The starting design is a 63-residue minibinder that lays two helices against a largely helical, hydrophobic surface of tRNA-(Guanine-N1)-methyltransferase from Yersiniaceae.

Starting design: NKKLDILLAILTFFEYMIPFMLKFLRKRGGSNGRFRKAIRIARRAKRKVQEVKRLVRRIKRAA

Target: MKIQHDAICAELRSWAAETKQEIVAAEVAQAYFDLGGGDIPFTPNVNEQATYNNKQRLFRWIDSDTEKAREKVSELVPAILRALPAERRARLENPNSVNYLAAQALRDFSLAMSAVLLGCSDMSQKLIKATEAIHALIPVTQQLIA

This is the structural model for those sequences.
């Protein structure tokens, strides 16, 4: 299964927003070394300077849209998956899970309801997105029959 | 199956809330084209919810 680059970057950014970039980078770097390392220029997390440097490197790569940065992130995928909290990892590995898609539909529907009640100019767009999220439940629900 | 029960509850919530949104849109909208478009899309959402609920019920029955 191939995980989308943008999905990986989004999970890392979301995790950093919930915690700190330093924490995310330290966990990814540690997982990278636990898996045997490679060509990624991380340093062991032995002090604040190493942690800062690893943070600067990781978040430079995920914020960059160059082929070289994408190659760095691609090499890091196994380390990122190992480092991610289990729920975030599950979203990346099973983006079509019933629970994930149901949560998306609930979120999109709630946003559409809010937009309608407030008379927002984007209410039709949000209703479309909610309808699409509900529609996305069909294939995964059908797979449960098999 | 807990996943199917939770999904069915969420879909039932959507099914009950869409008519309230439709009443709200009709009351506020009058001849406003933006609200009329939202009404059409909300009706489409209602049909989609009902479609998915029928599918979930068939799967629950087969289990």

The binder's first helix sets F14, M17 and M21 around target F109, and F24 against target V116 and L117. Its second helix follows the target from S121 to I145. Throughout, residues numbered up to 63 belong to the binder and higher ones to the target. All structures, and all verdicts on whether an edit strengthens, weakens or maintains binding, are computed rather than measured.

What does K37R/V52Q do to the starting design? It is predicted to be very damaging. In the second helix, R37 only grazes target S124, where the lysine rested. Q52 keeps the valine's contact with target I138 and adds L137, but this puts a polar amide against two hydrophobic side chains, a likely source of the penalty.

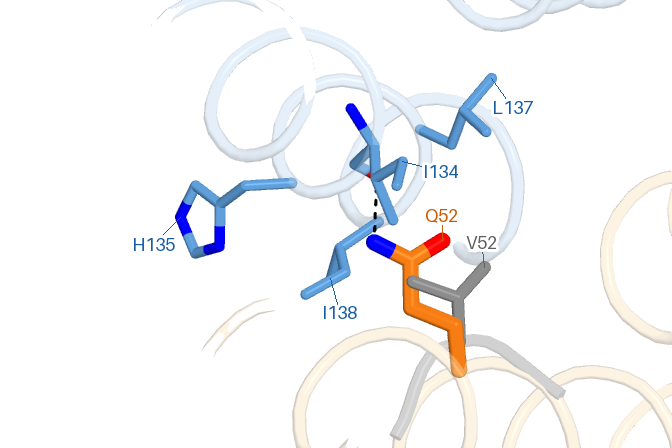
V52Q beside target I134, H135, L137 and I138, with the old side chain gray, the new one orange and target residues blue. Throughout, dashed lines are the polar contacts of just the one model drawn; the text counts only contacts that most of the models share.

How does F14W/R34K fare? It ranks far lower. W14 retains the phenylalanine's contacts with target A105, L106, F109 and I134 and reaches L137, while K34 moves from S121 to M123. Binder L7 and F13 each lose a contact, suggesting that the larger ring crowds its neighbours, though neither edit is tested alone.

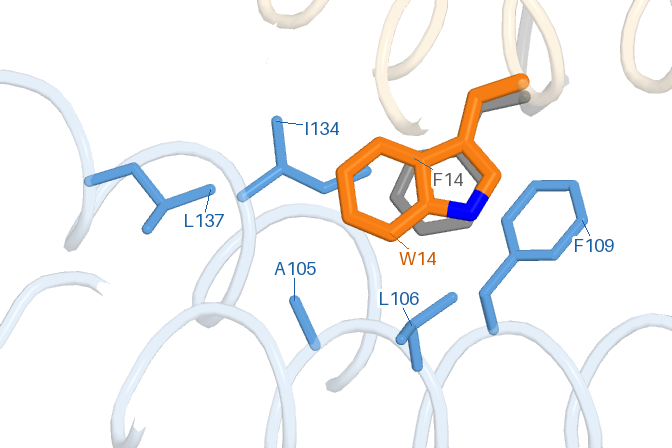
F14W among target A105, L106, F109, I134 and L137.

What follows from E51N/L55Y, in the second helix? The pair is predicted to be tolerated, with no gain. N51 lets go of target I138. Y55 lies against I138 and T141, as the leucine did, and hydrogen-bonds to Q142. Either these changes matter little or they cancel, and the starting design stays.

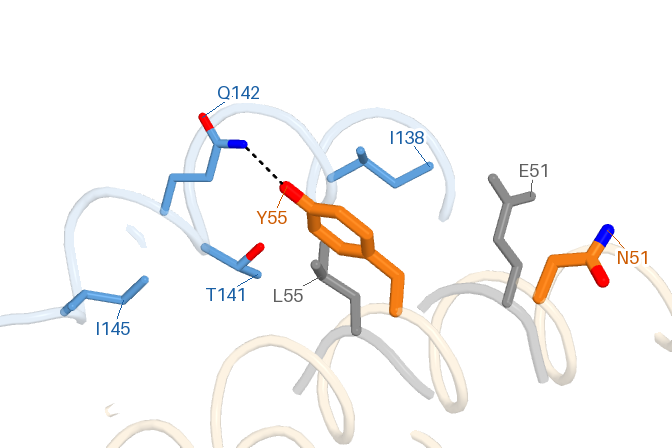
L55Y and E51N near target I138, T141, Q142 and I145.

Where does K3P/K37R rank? It comes out about level with the start. P3 only brushes target N99, which the lysine leaned on, and R37 maintains contact with S124. A helix often accepts proline in its first turn. Since K37R passes here, V52Q becomes the likelier cause of the earlier drop.

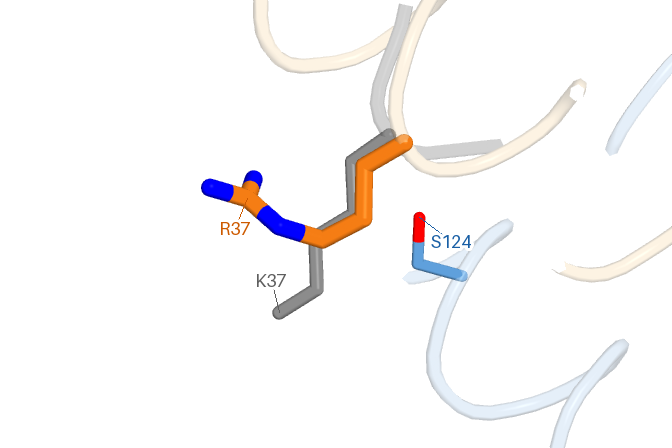
K37R next to target S124.

What is expected of R34T/F35I? It should neither help nor hurt. At the start of the second helix, T34 gives up the target's loop residue S121 and scarcely reaches S124. I35 takes over the phenylalanine's contact with M123, so an aromatic ring seems unnecessary there.

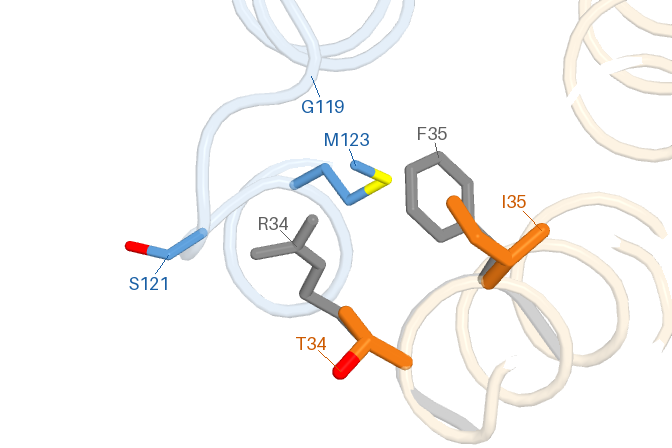
R34T and F35I near target G119, S121 and M123.

How does F24Y/L25M compare, late in the first helix? The ranking hardly moves. Y24 stays on target V116 and L117 and adds a hydrogen bond to the L117 backbone, while M25 keeps V116 and extends to M123. Binder A38 loses its backbone hydrogen bond to S124, which may offset these additions.

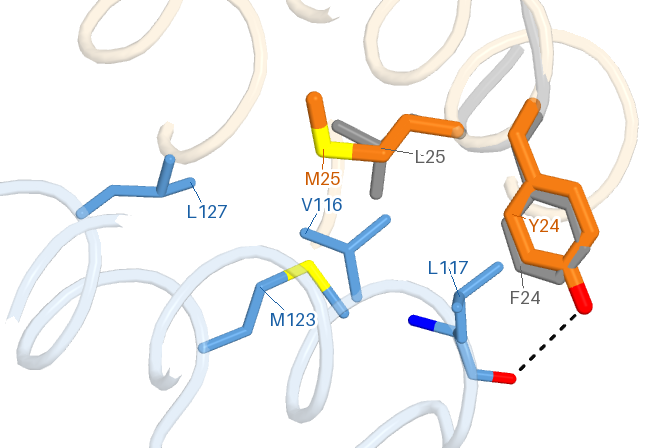
F24Y and L25M beside target V116, L117, M123 and L127.

What happens with I10L/F13A? Predicted binding is essentially unchanged. L10 settles against target A102 and L106, which the isoleucine only skimmed, whereas A13 is too short to meet F109 and M113 as the phenylalanine did. That ring may be dispensable, or closer packing at position 10 may compensate for it.

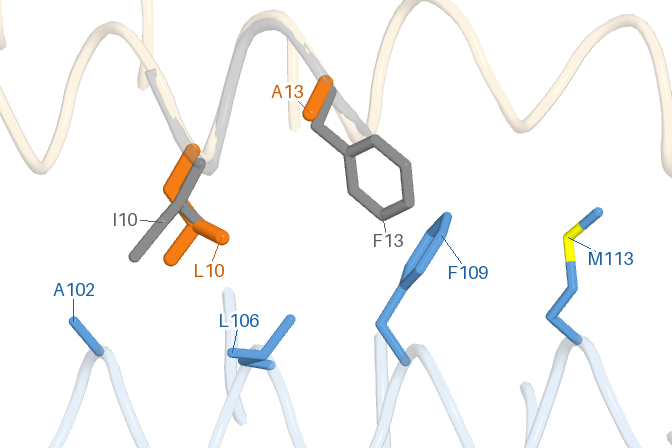
I10L and F13A with target A102, L106, F109 and M113.

What about R34L/V56N, at opposite ends of the second helix? This design ranks about the same, although the binder shifts. L34 trades target S121 for S124 and I128. Where the valine hardly met T141, N56 hydrogen-bonds to the backbone of L144 and A146. Binder F35 and A38 leave M123, so contacts appear to be redistributed without net benefit.

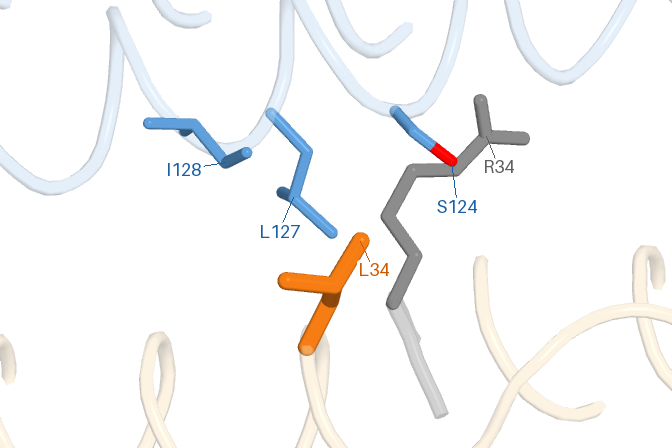
R34L near target S124, L127 and I128, with the old binder laid onto the new pose.

Which way does L11R/L55F move the prediction? It is expected to hurt. F55 keeps the leucine's partners and adds target I145, but R11 finds no stable partner where L11 lightly touched L137. Binder L7, F14 and M17 each lose a contact, so a charge near this hydrophobic surface may unsettle the first helix.

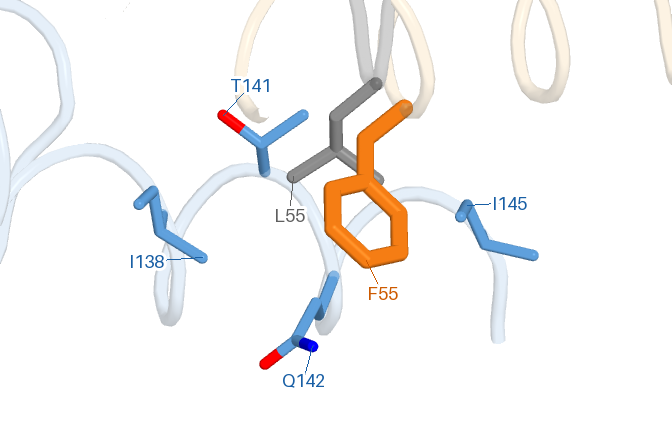
L55F against target I138, T141, Q142 and I145.

What do the two added hydroxyls of F13Y/F24Y do? They are predicted to be tolerated, without advantage. Y13 holds target F109 and exchanges M113 for L106. Y24 again keeps its packing and bonds to the L117 backbone, and again the bond from binder A38 to S124 disappears. A new hydrogen bond need not improve a design.

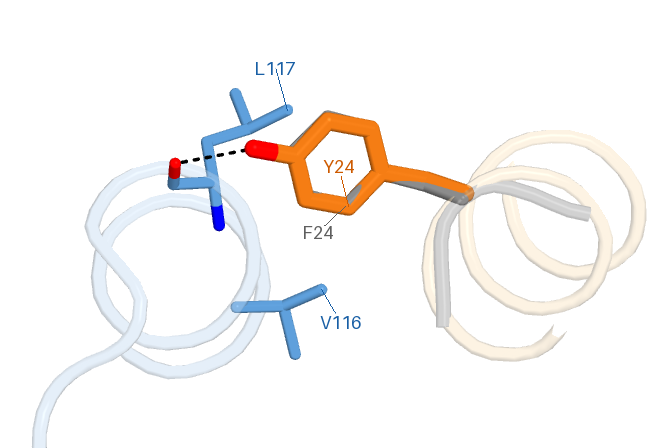
F24Y beside target V116 and L117.

How does M21I/E51K turn out? It ranks lower than the start. I21 still meets target F109, M113 and V116, and K51 still meets I138, so their contacts do not explain the drop. The stiffer, branched isoleucine or the reversed charge could be responsible.

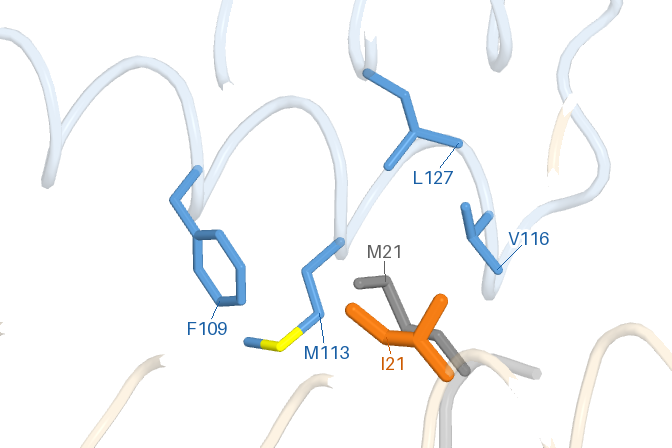
M21I among target F109, M113, V116 and L127.

What is the effect of A38E/L55Q? The prediction is that it damages binding. E38 remains on target M123, reaches L127 and hydrogen-bonds to S124, as the alanine's backbone did. Q55 bonds to T141 but abandons I138. These polar bonds probably fail to repay the lost leucine packing and the placement of a charge beside hydrophobic residues.

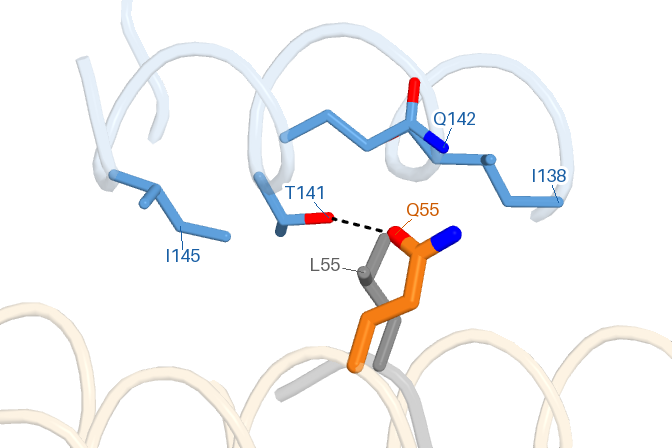
L55Q near target I138, T141, Q142 and I145.

Where does F14R/I59V land? It ranks far lower, and the binder can no longer be placed reliably on the target. F14 had nestled among target A105, L106, F109 and I134, and I59 against T141 and I145. Putting a charge into that hydrophobic cluster is a likelier cause than trimming isoleucine to valine.

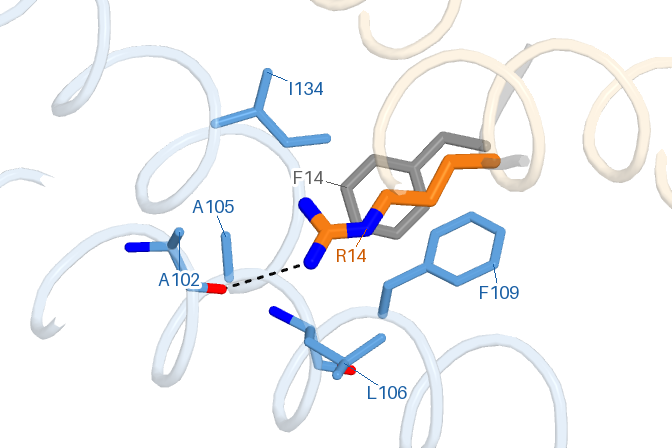
The F14R site with target A102, A105, L106, F109 and I134.

What comes of M17N/I59A? It is expected to help, and becomes the best design so far. N17 touches target F109 and M113 just as the methionine did, and A59 keeps I145 but releases T141. Elsewhere, binder K3 and L7 gain V98 and I10 gains L106. The smaller side chains may let the first helix seat better, though neither can be credited alone. Both edits are carried forward.

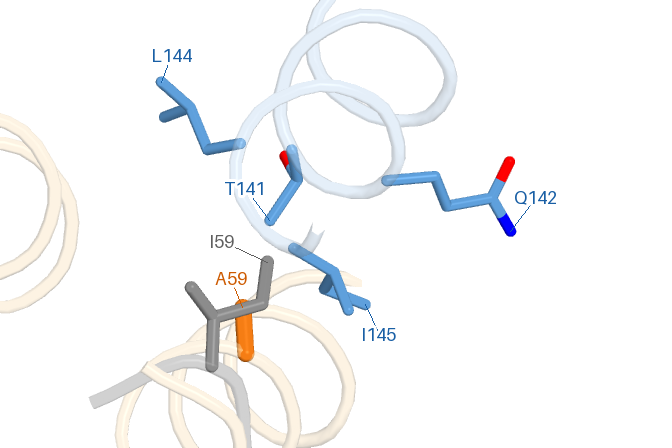
I59A beside target T141, Q142, L144 and I145.

How does L11F/A45L fare on this new background? It ranks higher still, and both edits are kept in the new best design so far. L11 barely reached target I134 and L137, whereas F11 rests on both. A45 only grazed T131, whereas L45 spans F109, A130 and T131. Both larger hydrophobic side chains appear to fill space left open at the interface.

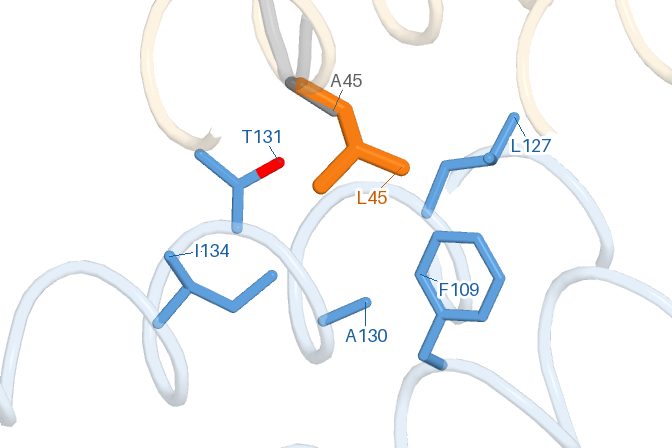
A45L among target F109, L127, A130, T131 and I134.

What does adding L7K/A42E do? It is predicted to be severely damaging, and no trustworthy bound arrangement emerges. In the best design so far, L7 lies on target V98 and A42 on L127. Each edit brings a charge to a hydrophobic contact, where shedding water would be costly, so either could account for the result.

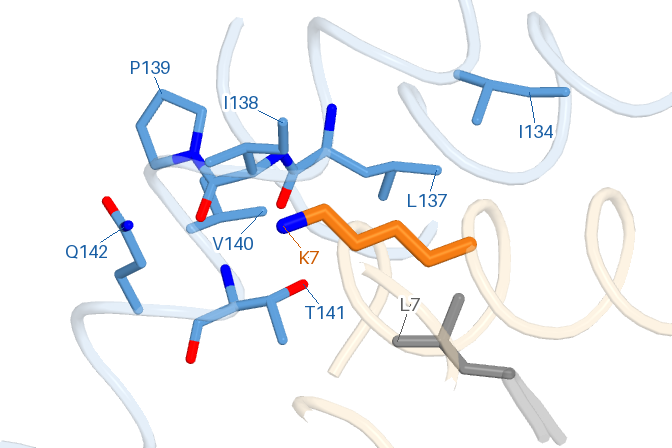
L7K with target I134 and L137 through Q142, the variant laid onto the earlier design's pose.

How does K37E/A59V compare with the best design so far? The two rank about equally, so the edits are not kept. E37 largely withdraws from target S124, while V59 adds T141 and I145 to the alanine's contact with L144, and binder R58 loses I145. Valine being acceptable here supports blaming F14R in the earlier pair.

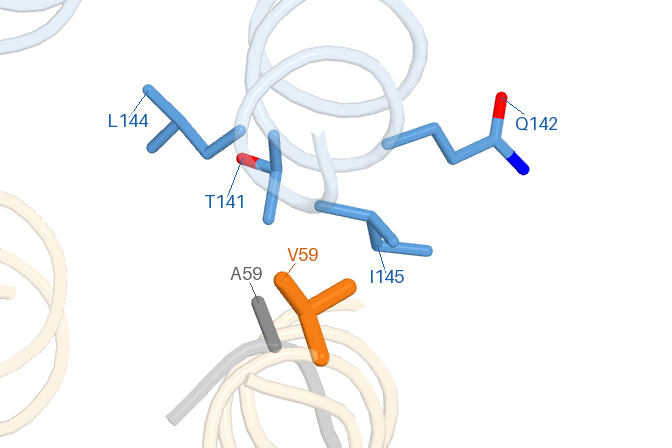
A59V beside target T141, Q142, L144 and I145.

What is predicted for I10V/A42D? It is expected to hurt greatly. V10 preserves the contact with target L106, but D42 leaves L127 and only brushes T131. The binder shifts, and its F11 slides from I134 toward I138 and T141. Both designs with an acid at position 42 fall sharply, which points to that site without isolating it.

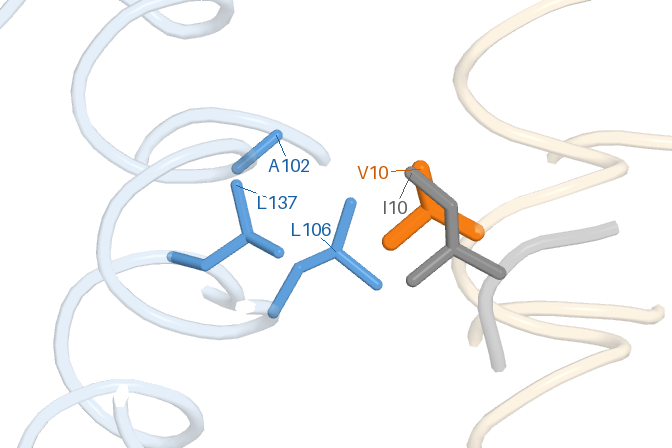
I10V near target A102, L106 and L137.

The best design overall carries L11F/M17N/A45L/I59A. It ranks higher than the start, and its interface is predicted with confidence.

Final design: NKKLDILLAIFTFFEYNIPFMLKFLRKRGGSNGRFRKAIRIARRLKRKVQEVKRLVRRAKRAA

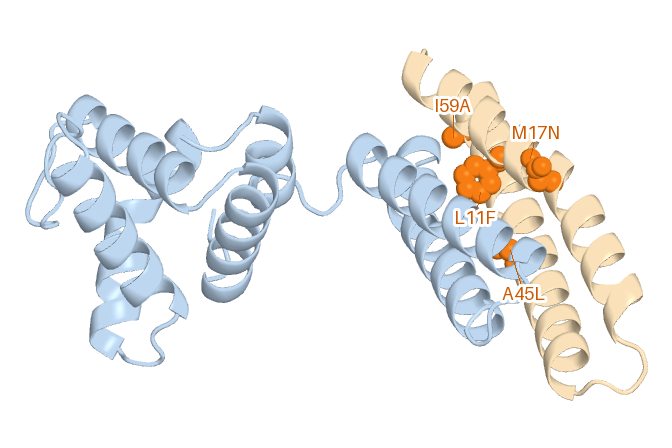
The whole final complex, with the target pale blue, the binder pale orange and the side chains of L11F/M17N/A45L/I59A as orange spheres.

The predictions favor a binder that covers the target's hydrophobic surface around F109, L127, I134 and L137 with well-fitted nonpolar side chains. At the centre, that means phenylalanine at binder position 14, methionine at 21, and the bulkier pair F11 and L45. Along the second helix, they favor alanine at 38 and 42, valine at 52, and a residue at 55 that still covers target I138. The smaller N17 and A59 are favored as a pair, while positions 3, 13, 24, 25, 35 and 37 appear more permissive.

Because the edits come in pairs, the cautions are inferences. The predictions argue against tryptophan at 14, charges at 11, 14, 38 and 42 (and perhaps 7), and glutamine at 52 or 55. On this target, they favor filling hydrophobic gaps over adding hydrogen bonds.